Interviewer: The target is a bacterial general secretion pathway GspH domain-containing protein, with this sequence: MLLALAATALTADAAAQGNRWQQQVQQQLARAVVAFRAQRFARQELSRQAALNNEESETFLVTLQAGVPYSFIGVCDVDCERLALGVATATGNDIAVDQSSGALPVVAFTPTMTASYRVTVRMAACRMSPCWYGVAVLRK

The starting design is an 81-residue minibinder: MEEFKREVIRRLLESPDYPAAVIRLFKERGMPSDERFEFALGFIRDMAAGARNAASEEERALYRLLGRKMKDVVKDPERAR

Computed backbone of the complex, before any changes:
Amino acid sequence: MLLALAATALTADAAAQGNRWQQQVQQQLARAVVAFRAQRFARQELSRQAALNNEESETFLVTLQAGVPYSFIGVCDVDCERLALGVATATGNDIAVDQSSGALPVVAFTPTMTASYRVTVRMAACRMSPCWYGVAVLRK
Amino acid sequence: MEEFKREVIRRLLESPDYPAAVIRLFKERGMPSDERFEFALGFIRDMAAGARNAASEEERALYRLLGRKMKDVVKDPERAR
């Protein structure tokens, strides 16, 4: 009887936490995108939301045009204490990284060449894995 | 806006409680929460661009410091609103 109640409570808590964390990321990312549109970064090249365990990384590609200013913004849920965001060439040469304290990494980059670039998201500190994150890549 | 941005920078660098000092400046300007967040993210982005393009490590460190301090200003959802 007590074990069945504990199992039911754990299942309900997990489901509620998942929805809350996803909503936090959705809301934070939407606010960040709106804020960058107000700063003239009106075109969204990419938007991504996913989950990572503590100290996990994920890399994806984005094509960027030479001479165009881009903004890269990351957000994450309340259990995420630090999120890192890096941009590198397709061959892995680092260009810019924001791994400062906090859950709001911002990278600015104006490419000199039109090419594919690597964007790496690292869940640098997640208090209770997994943590949800969102990333947007915006241009003028 | 340039004079306002300069006063923000002054408070970030010179005020012992710079998050409160910057929020007070936003409130004195009558800036609503969404506009504070927009300004803050734009500022953080500008500092990231400055750090990338810095000619010296001293200049780069200053840009990084200013960006980090503004992140502290907006960490609290109530303050960022």

Where does it sit on the target?

Designer: The binder's third helix lies across a target helix carrying R31, A32, A35 and F36, and across strands carrying S71, V106 and A108. Its fourth helix reaches target D98 and the loop around S100. None of these binders has been made or assayed, so all structures and binding effects are predictions.

Interviewer: Take that design as the parent sequence. What does I44L do?

Designer: Binder I44, in the third helix, rests against target V106. The mutant is predicted to bind much more weakly, and has no reliable bound arrangement. Leucine is as large and hydrophobic as isoleucine but branches farther from the backbone, so shape probably matters here.

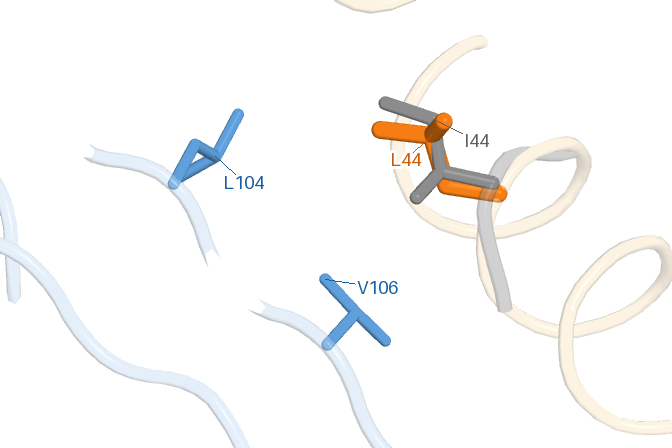
I44L is overlaid on the parent pose, with the old side chain in gray, the new one in orange and target L104 and V106 in blue. These views use one predicted model apiece and draw its polar contacts as dashes; the text goes by what most predictions agree on, which may be fewer bonds.

Interviewer: What about R68M, in the fourth helix?

Designer: Binder R68 only grazes target S101. The replacement is expected to reduce affinity sharply, leaving the binder's placement uncertain. So light a contact hardly explains that, though a hydrophobic side chain may be ill suited beside the loop's serines.

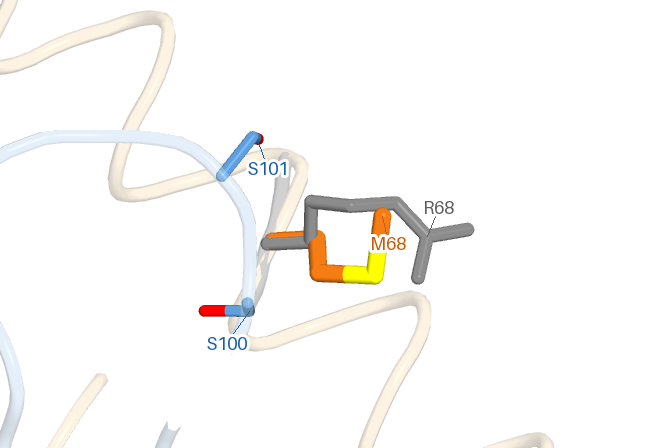
R68M is laid onto the parent pose beside target S100 and S101.

Interviewer: And R52L, in the third helix?

Designer: Binder R52 hydrogen-bonds to the backbone of target I95 and A108 and leans on target F109. With leucine, the design is predicted to bind far worse, and no dependable complex emerges. A leucine side chain cannot form hydrogen bonds, which is the likely cost.

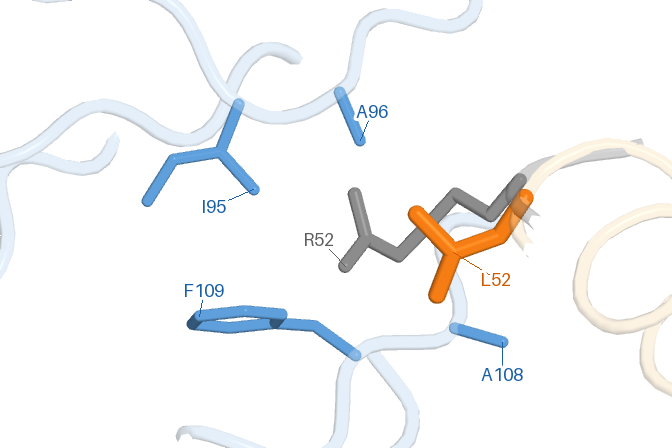
R52L is superimposed on the parent pose near target I95, A96, A108 and F109.

Interviewer: How does A80D fare?

Designer: Binder A80 sits in the C-terminal loop, with no lasting target contact. The replacement is expected to enhance affinity, so it enters the parent sequence. The aspartate finds no steady partner in this model either, and binder L41 loses touch with target A35, so the contacts do not explain the gain.

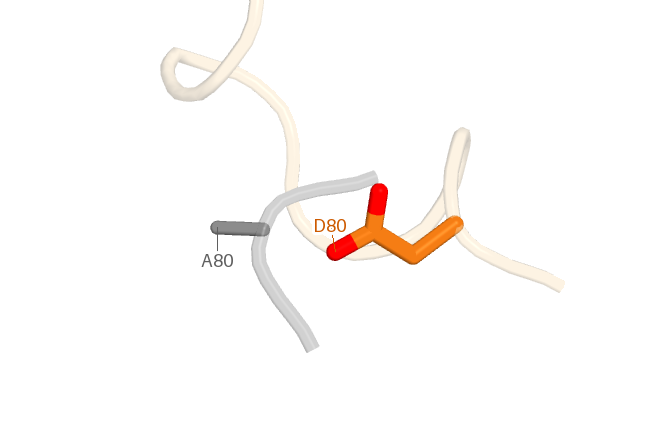
A80D is shown with the old binder laid onto the new pose and no target residue near enough to draw.

Interviewer: What happens with E38F?

Designer: Binder E38, in the third helix, lies against target A35 and A38 and has a backbone hydrogen bond with target Q39. Phenylalanine is predicted to diminish binding greatly. The binder cannot be placed with confidence, perhaps because a rigid ring needs more room than the target helix allows.

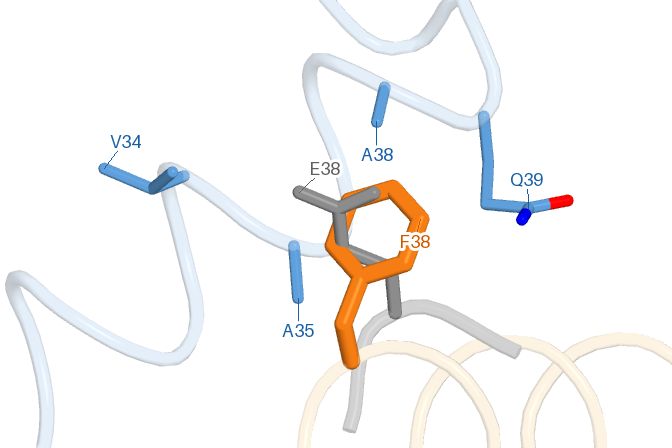
E38F appears with target V34, A35, A38 and Q39.

Interviewer: What does A48V do, farther along that helix?

Designer: Binder A48 brushes target V106 and A108. The mutant is predicted to bind much worse. Valine presses against target V106, V107 and A108, while binder L41 regains target A35 and binder R79 meets target V78. However, binder E38 loses its hydrogen bond to target Q39, and binder R45 loses target A108. The extra bulk may shift the helix out of its seat.

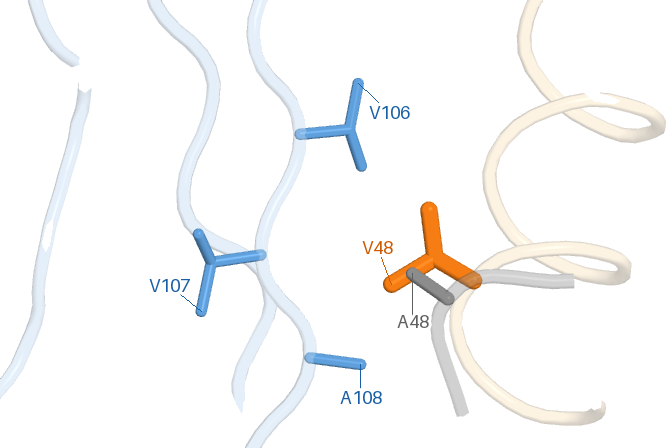
A48V is drawn beside target V106, V107 and A108.

Interviewer: And A48E?

Designer: This replaces the same alanine, with its light touch on target V106 and A108. A large reduction in affinity is expected, with no trustworthy pose. Glutamate brings both bulk and charge to a nonpolar patch. Taken with valine, it suggests there is room only for something small.

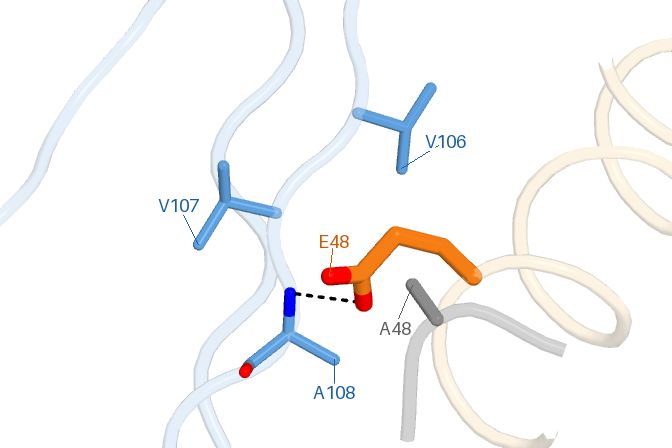
A48E is shown with target V106, V107 and A108.

Interviewer: What about E38A?

Designer: The parent's glutamate touches target A35 and A38, with the backbone hydrogen bond to target Q39. This mutant is predicted to bind more tightly and becomes the parent sequence. Alanine gives up target A38 but keeps the other two interactions. The long acidic side chain seems dispensable, and alanine favors a helix without bringing a charge against nonpolar neighbors.

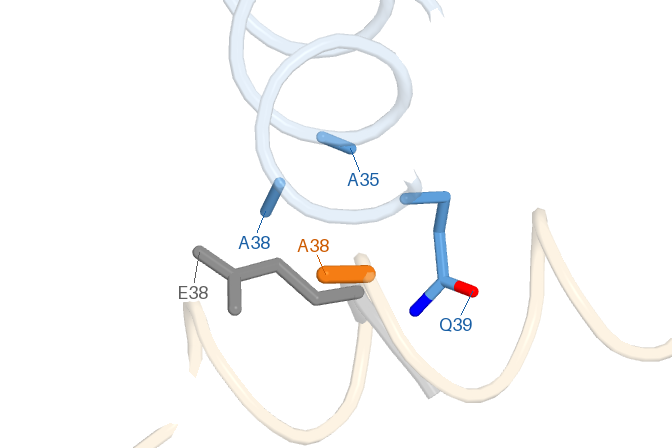
E38A appears beside target A35, A38 and Q39.

Interviewer: From there, what does A38Q do?

Designer: Binder A38 has just the contact with target A35 and the backbone bond to target Q39. Glutamine is predicted to diminish binding substantially. It keeps both and reaches target A38 again, as glutamate does. Because glutamine is neutral, alanine's advantage probably owes more to size than to the absence of charge.

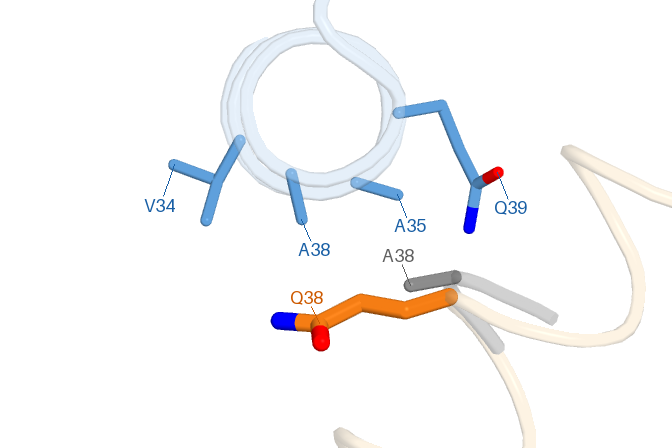
A38Q is drawn with target V34, A35, A38 and Q39.

Interviewer: And A38M?

Designer: Again the residue replaced is the alanine facing target A35 and Q39. The mutant is predicted to bind far more weakly. Methionine retains those interactions and adds target A38, but a hydrogen bond from binder S33 to target R31 disappears. Every longer side chain here trails alanine, whether polar or hydrophobic, which suggests the helices prefer a close approach.

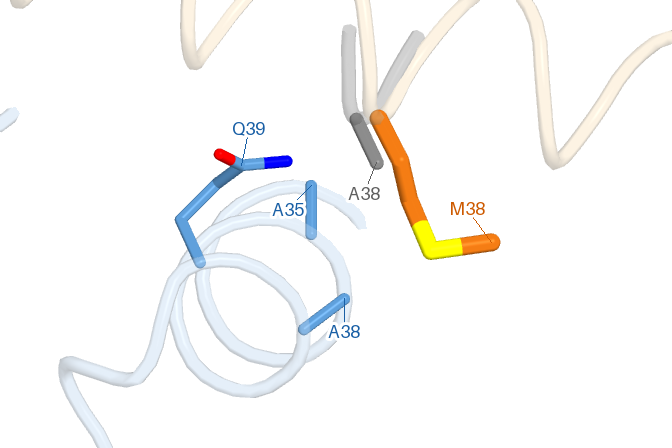
A38M is shown next to target A35, A38 and Q39.

Interviewer: How does R52N compare with the parent sequence?

Designer: In this parent, binder R52 hydrogen-bonds to the backbone of target I95 and touches target F109. Asparagine is predicted to boost binding and is carried forward. It bonds to the backbone of target A108 instead, although binder S33 loses its bond to target R31. Unlike leucine, the short amide can engage the target backbone, and it may do so with less flexibility to give up than arginine.

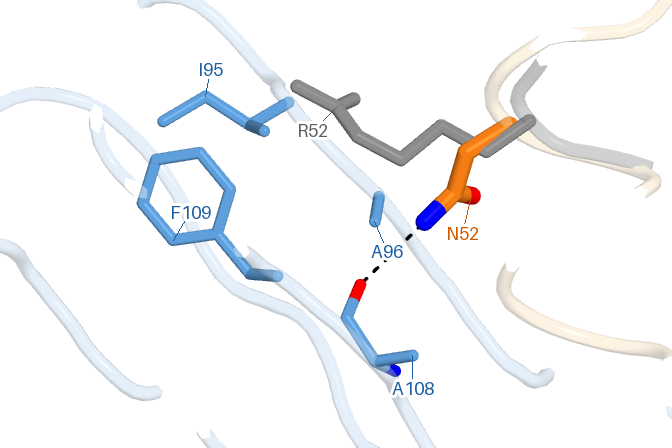
R52N appears with target I95, A96, A108 and F109.

Interviewer: What about R68Q?

Designer: Binder R68 still only skims target S101. Predicted binding is essentially unchanged, so the parent sequence keeps arginine. Glutamine hydrogen-bonds to target S100, and the bond from binder S33 to target R31 returns. Set beside methionine, this suggests that polarity matters more here than positive charge.

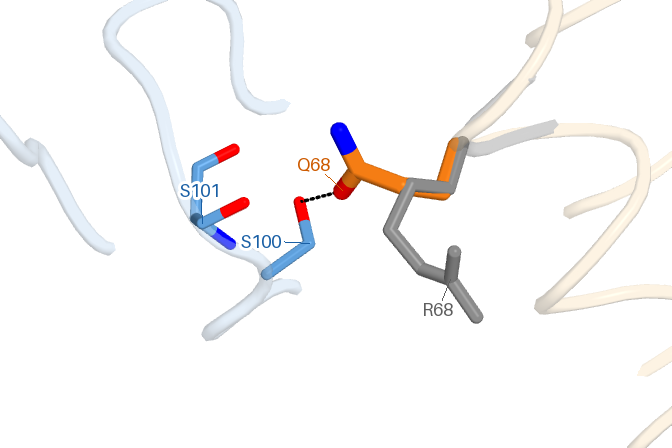
R68Q is drawn near target S100 and S101.

Interviewer: What happens with N52Y?

Designer: Binder N52 holds the backbone of target A108 through a hydrogen bond. Tyrosine is expected to reduce affinity. Its ring settles against target I95 and A96, but the hydrogen bond is gone. As with leucine, nonpolar surface seems a poor substitute for a bond to the backbone.

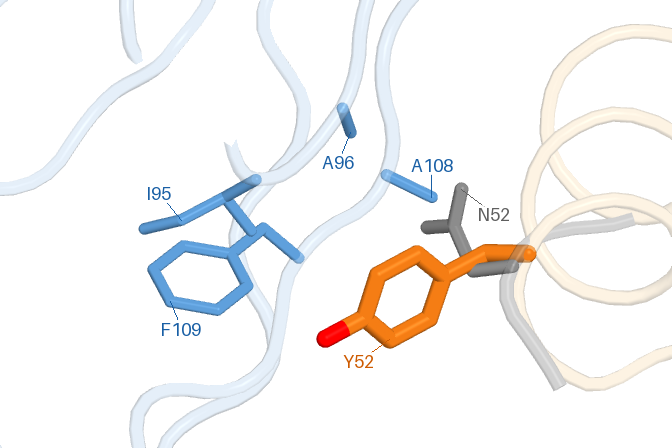
N52Y is shown among target I95, A96, A108 and F109.

Interviewer: And R45Y, in the middle of the third helix?

Designer: Binder R45 stretches over target F36, F41, V106 and A108, and hydrogen-bonds to target S71 and the backbone of target Y70. The mutant is predicted to bind about equally well, and arginine stays. Tyrosine contacts target F36, F41, S71 and A108 without either hydrogen bond. Its fit beside the aromatic rings may make up the difference.

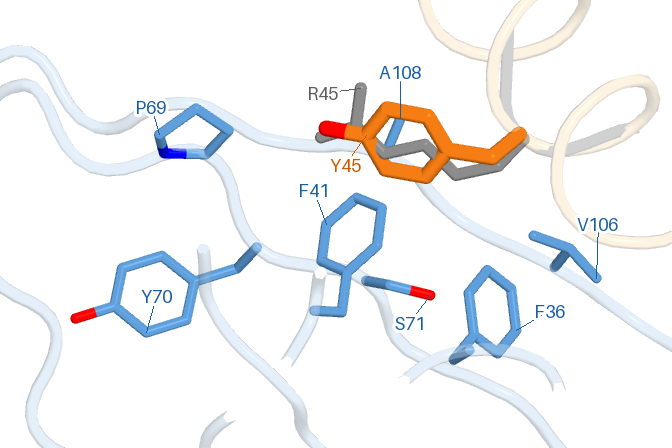
R45Y appears with target F36, F41, P69, Y70, S71, V106 and A108.

Interviewer: What does K71W do?

Designer: Binder K71, in the fourth helix, forms a salt bridge with target D98 and hydrogen bonds with target S100 and the backbone of target L104. The replacement is predicted to diminish binding severely, and the complex becomes uncertain. A bulky, neutral indole probably cannot stand in for lysine's compact charged tip among those oxygen atoms.

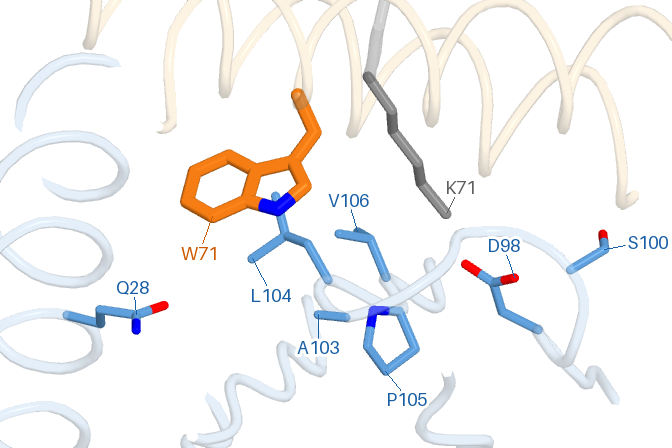
K71W is drawn with nearby target residues, including D98, S100 and L104.

Interviewer: How about L41A?

Designer: Binder L41, in the third helix, nestles against target A32, A35 and F36. The mutant is predicted to bind worse. Alanine still touches target A35 and F36 but no longer reaches target A32, and likely leaves this hydrophobic patch underfilled.

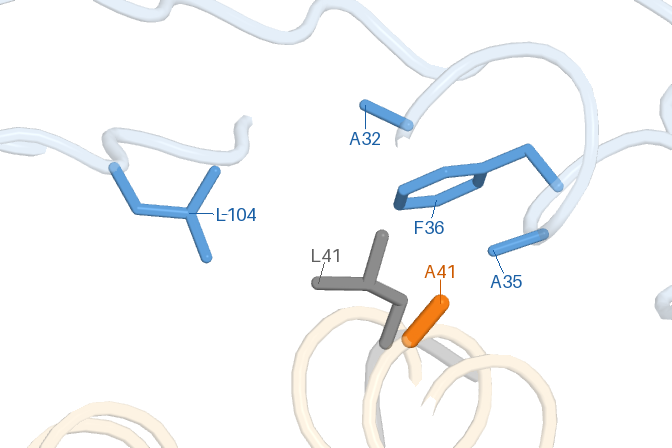
L41A is shown beside target A32, A35, F36 and L104.

Interviewer: And R79F, in the C-terminal loop?

Designer: Binder R79 has no persistent contact with the target. The mutant is predicted to bind better and becomes the parent sequence. Phenylalanine itself only grazes target R31, but that arginine gains a hydrogen bond from binder S33 and a salt bridge from binder D34, while binder F37 now reaches target A32. The benefit may be indirect, through better seating against the target helix.

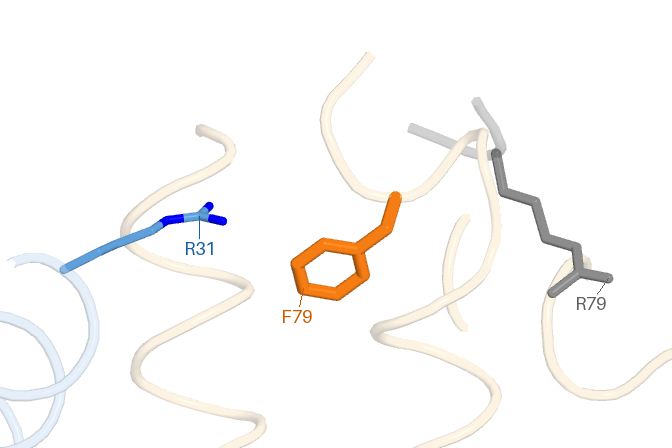
R79F appears near target R31, with the old binder laid onto the new pose.

Interviewer: What does L41D do?

Designer: Binder L41 now lies against target A32, F36 and L104. Aspartate is expected to reduce affinity greatly, and no credible bound position remains. It probably sacrifices hydrophobic contact, as alanine does, and adds the cost of burying a charge.

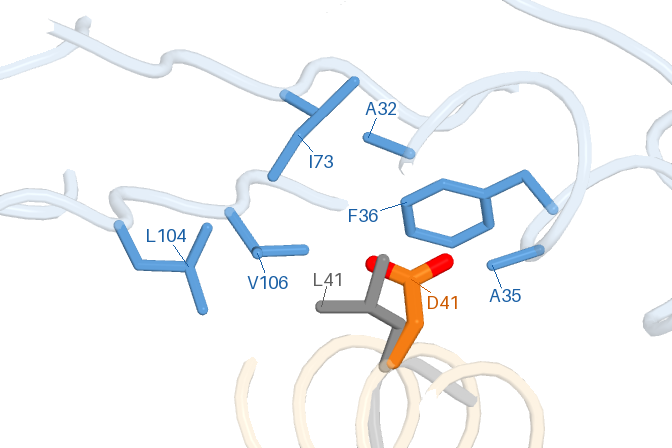
L41D is overlaid on the parent pose with target A32, A35, F36, I73, L104 and V106.

Interviewer: Which design ranks highest overall?

Designer: The one combining E38A, R52N, R79F and A80D. It is predicted to bind far more tightly than the starting design, with a confidently modelled interface in which binder D80 also forms a salt bridge with target R31. Its sequence is: MEEFKREVIRRLLESPDYPAAVIRLFKERGMPSDERFAFALGFIRDMAAGANNAASEEERALYRLLGRKMKDVVKDPEFDR

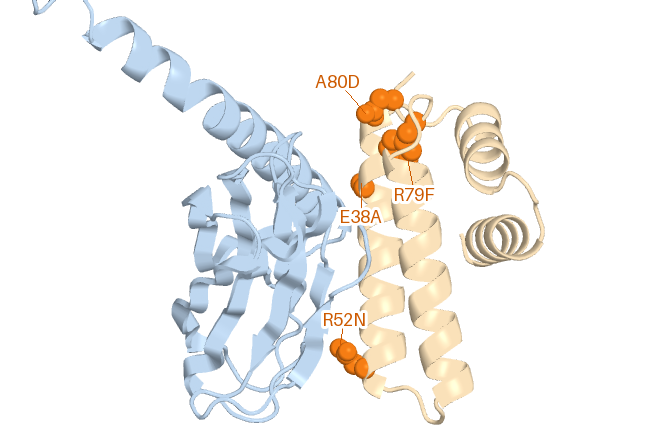
The whole final complex shows the target in pale blue, the binder in pale orange and the side chains that differ from the start as orange spheres.

Interviewer: What does this target want from a binder?

Designer: The predictions favor a closely fitted third helix. Binder F37 and L41 cover the target helix, and binder I44 meets target V106, where even leucine is a poor substitute. Binder position 45 accepts arginine or tyrosine over target F36 and F41. Positions 38 and 48 do best as alanine, since larger residues there can add contacts and still lower predicted affinity.

Around that core, the predictions favor polar binder residues: asparagine at 52 for the target backbone, lysine at 71 for target D98 and its neighboring loop, and arginine or glutamine at 68. Binder S33, D34 and D80 engage target R31, with phenylalanine preferred at binder position 79. The changes to avoid are added bulk at 38 or 48, a small or charged residue at 41, and hydrophobic replacements at 52, 68 or 71.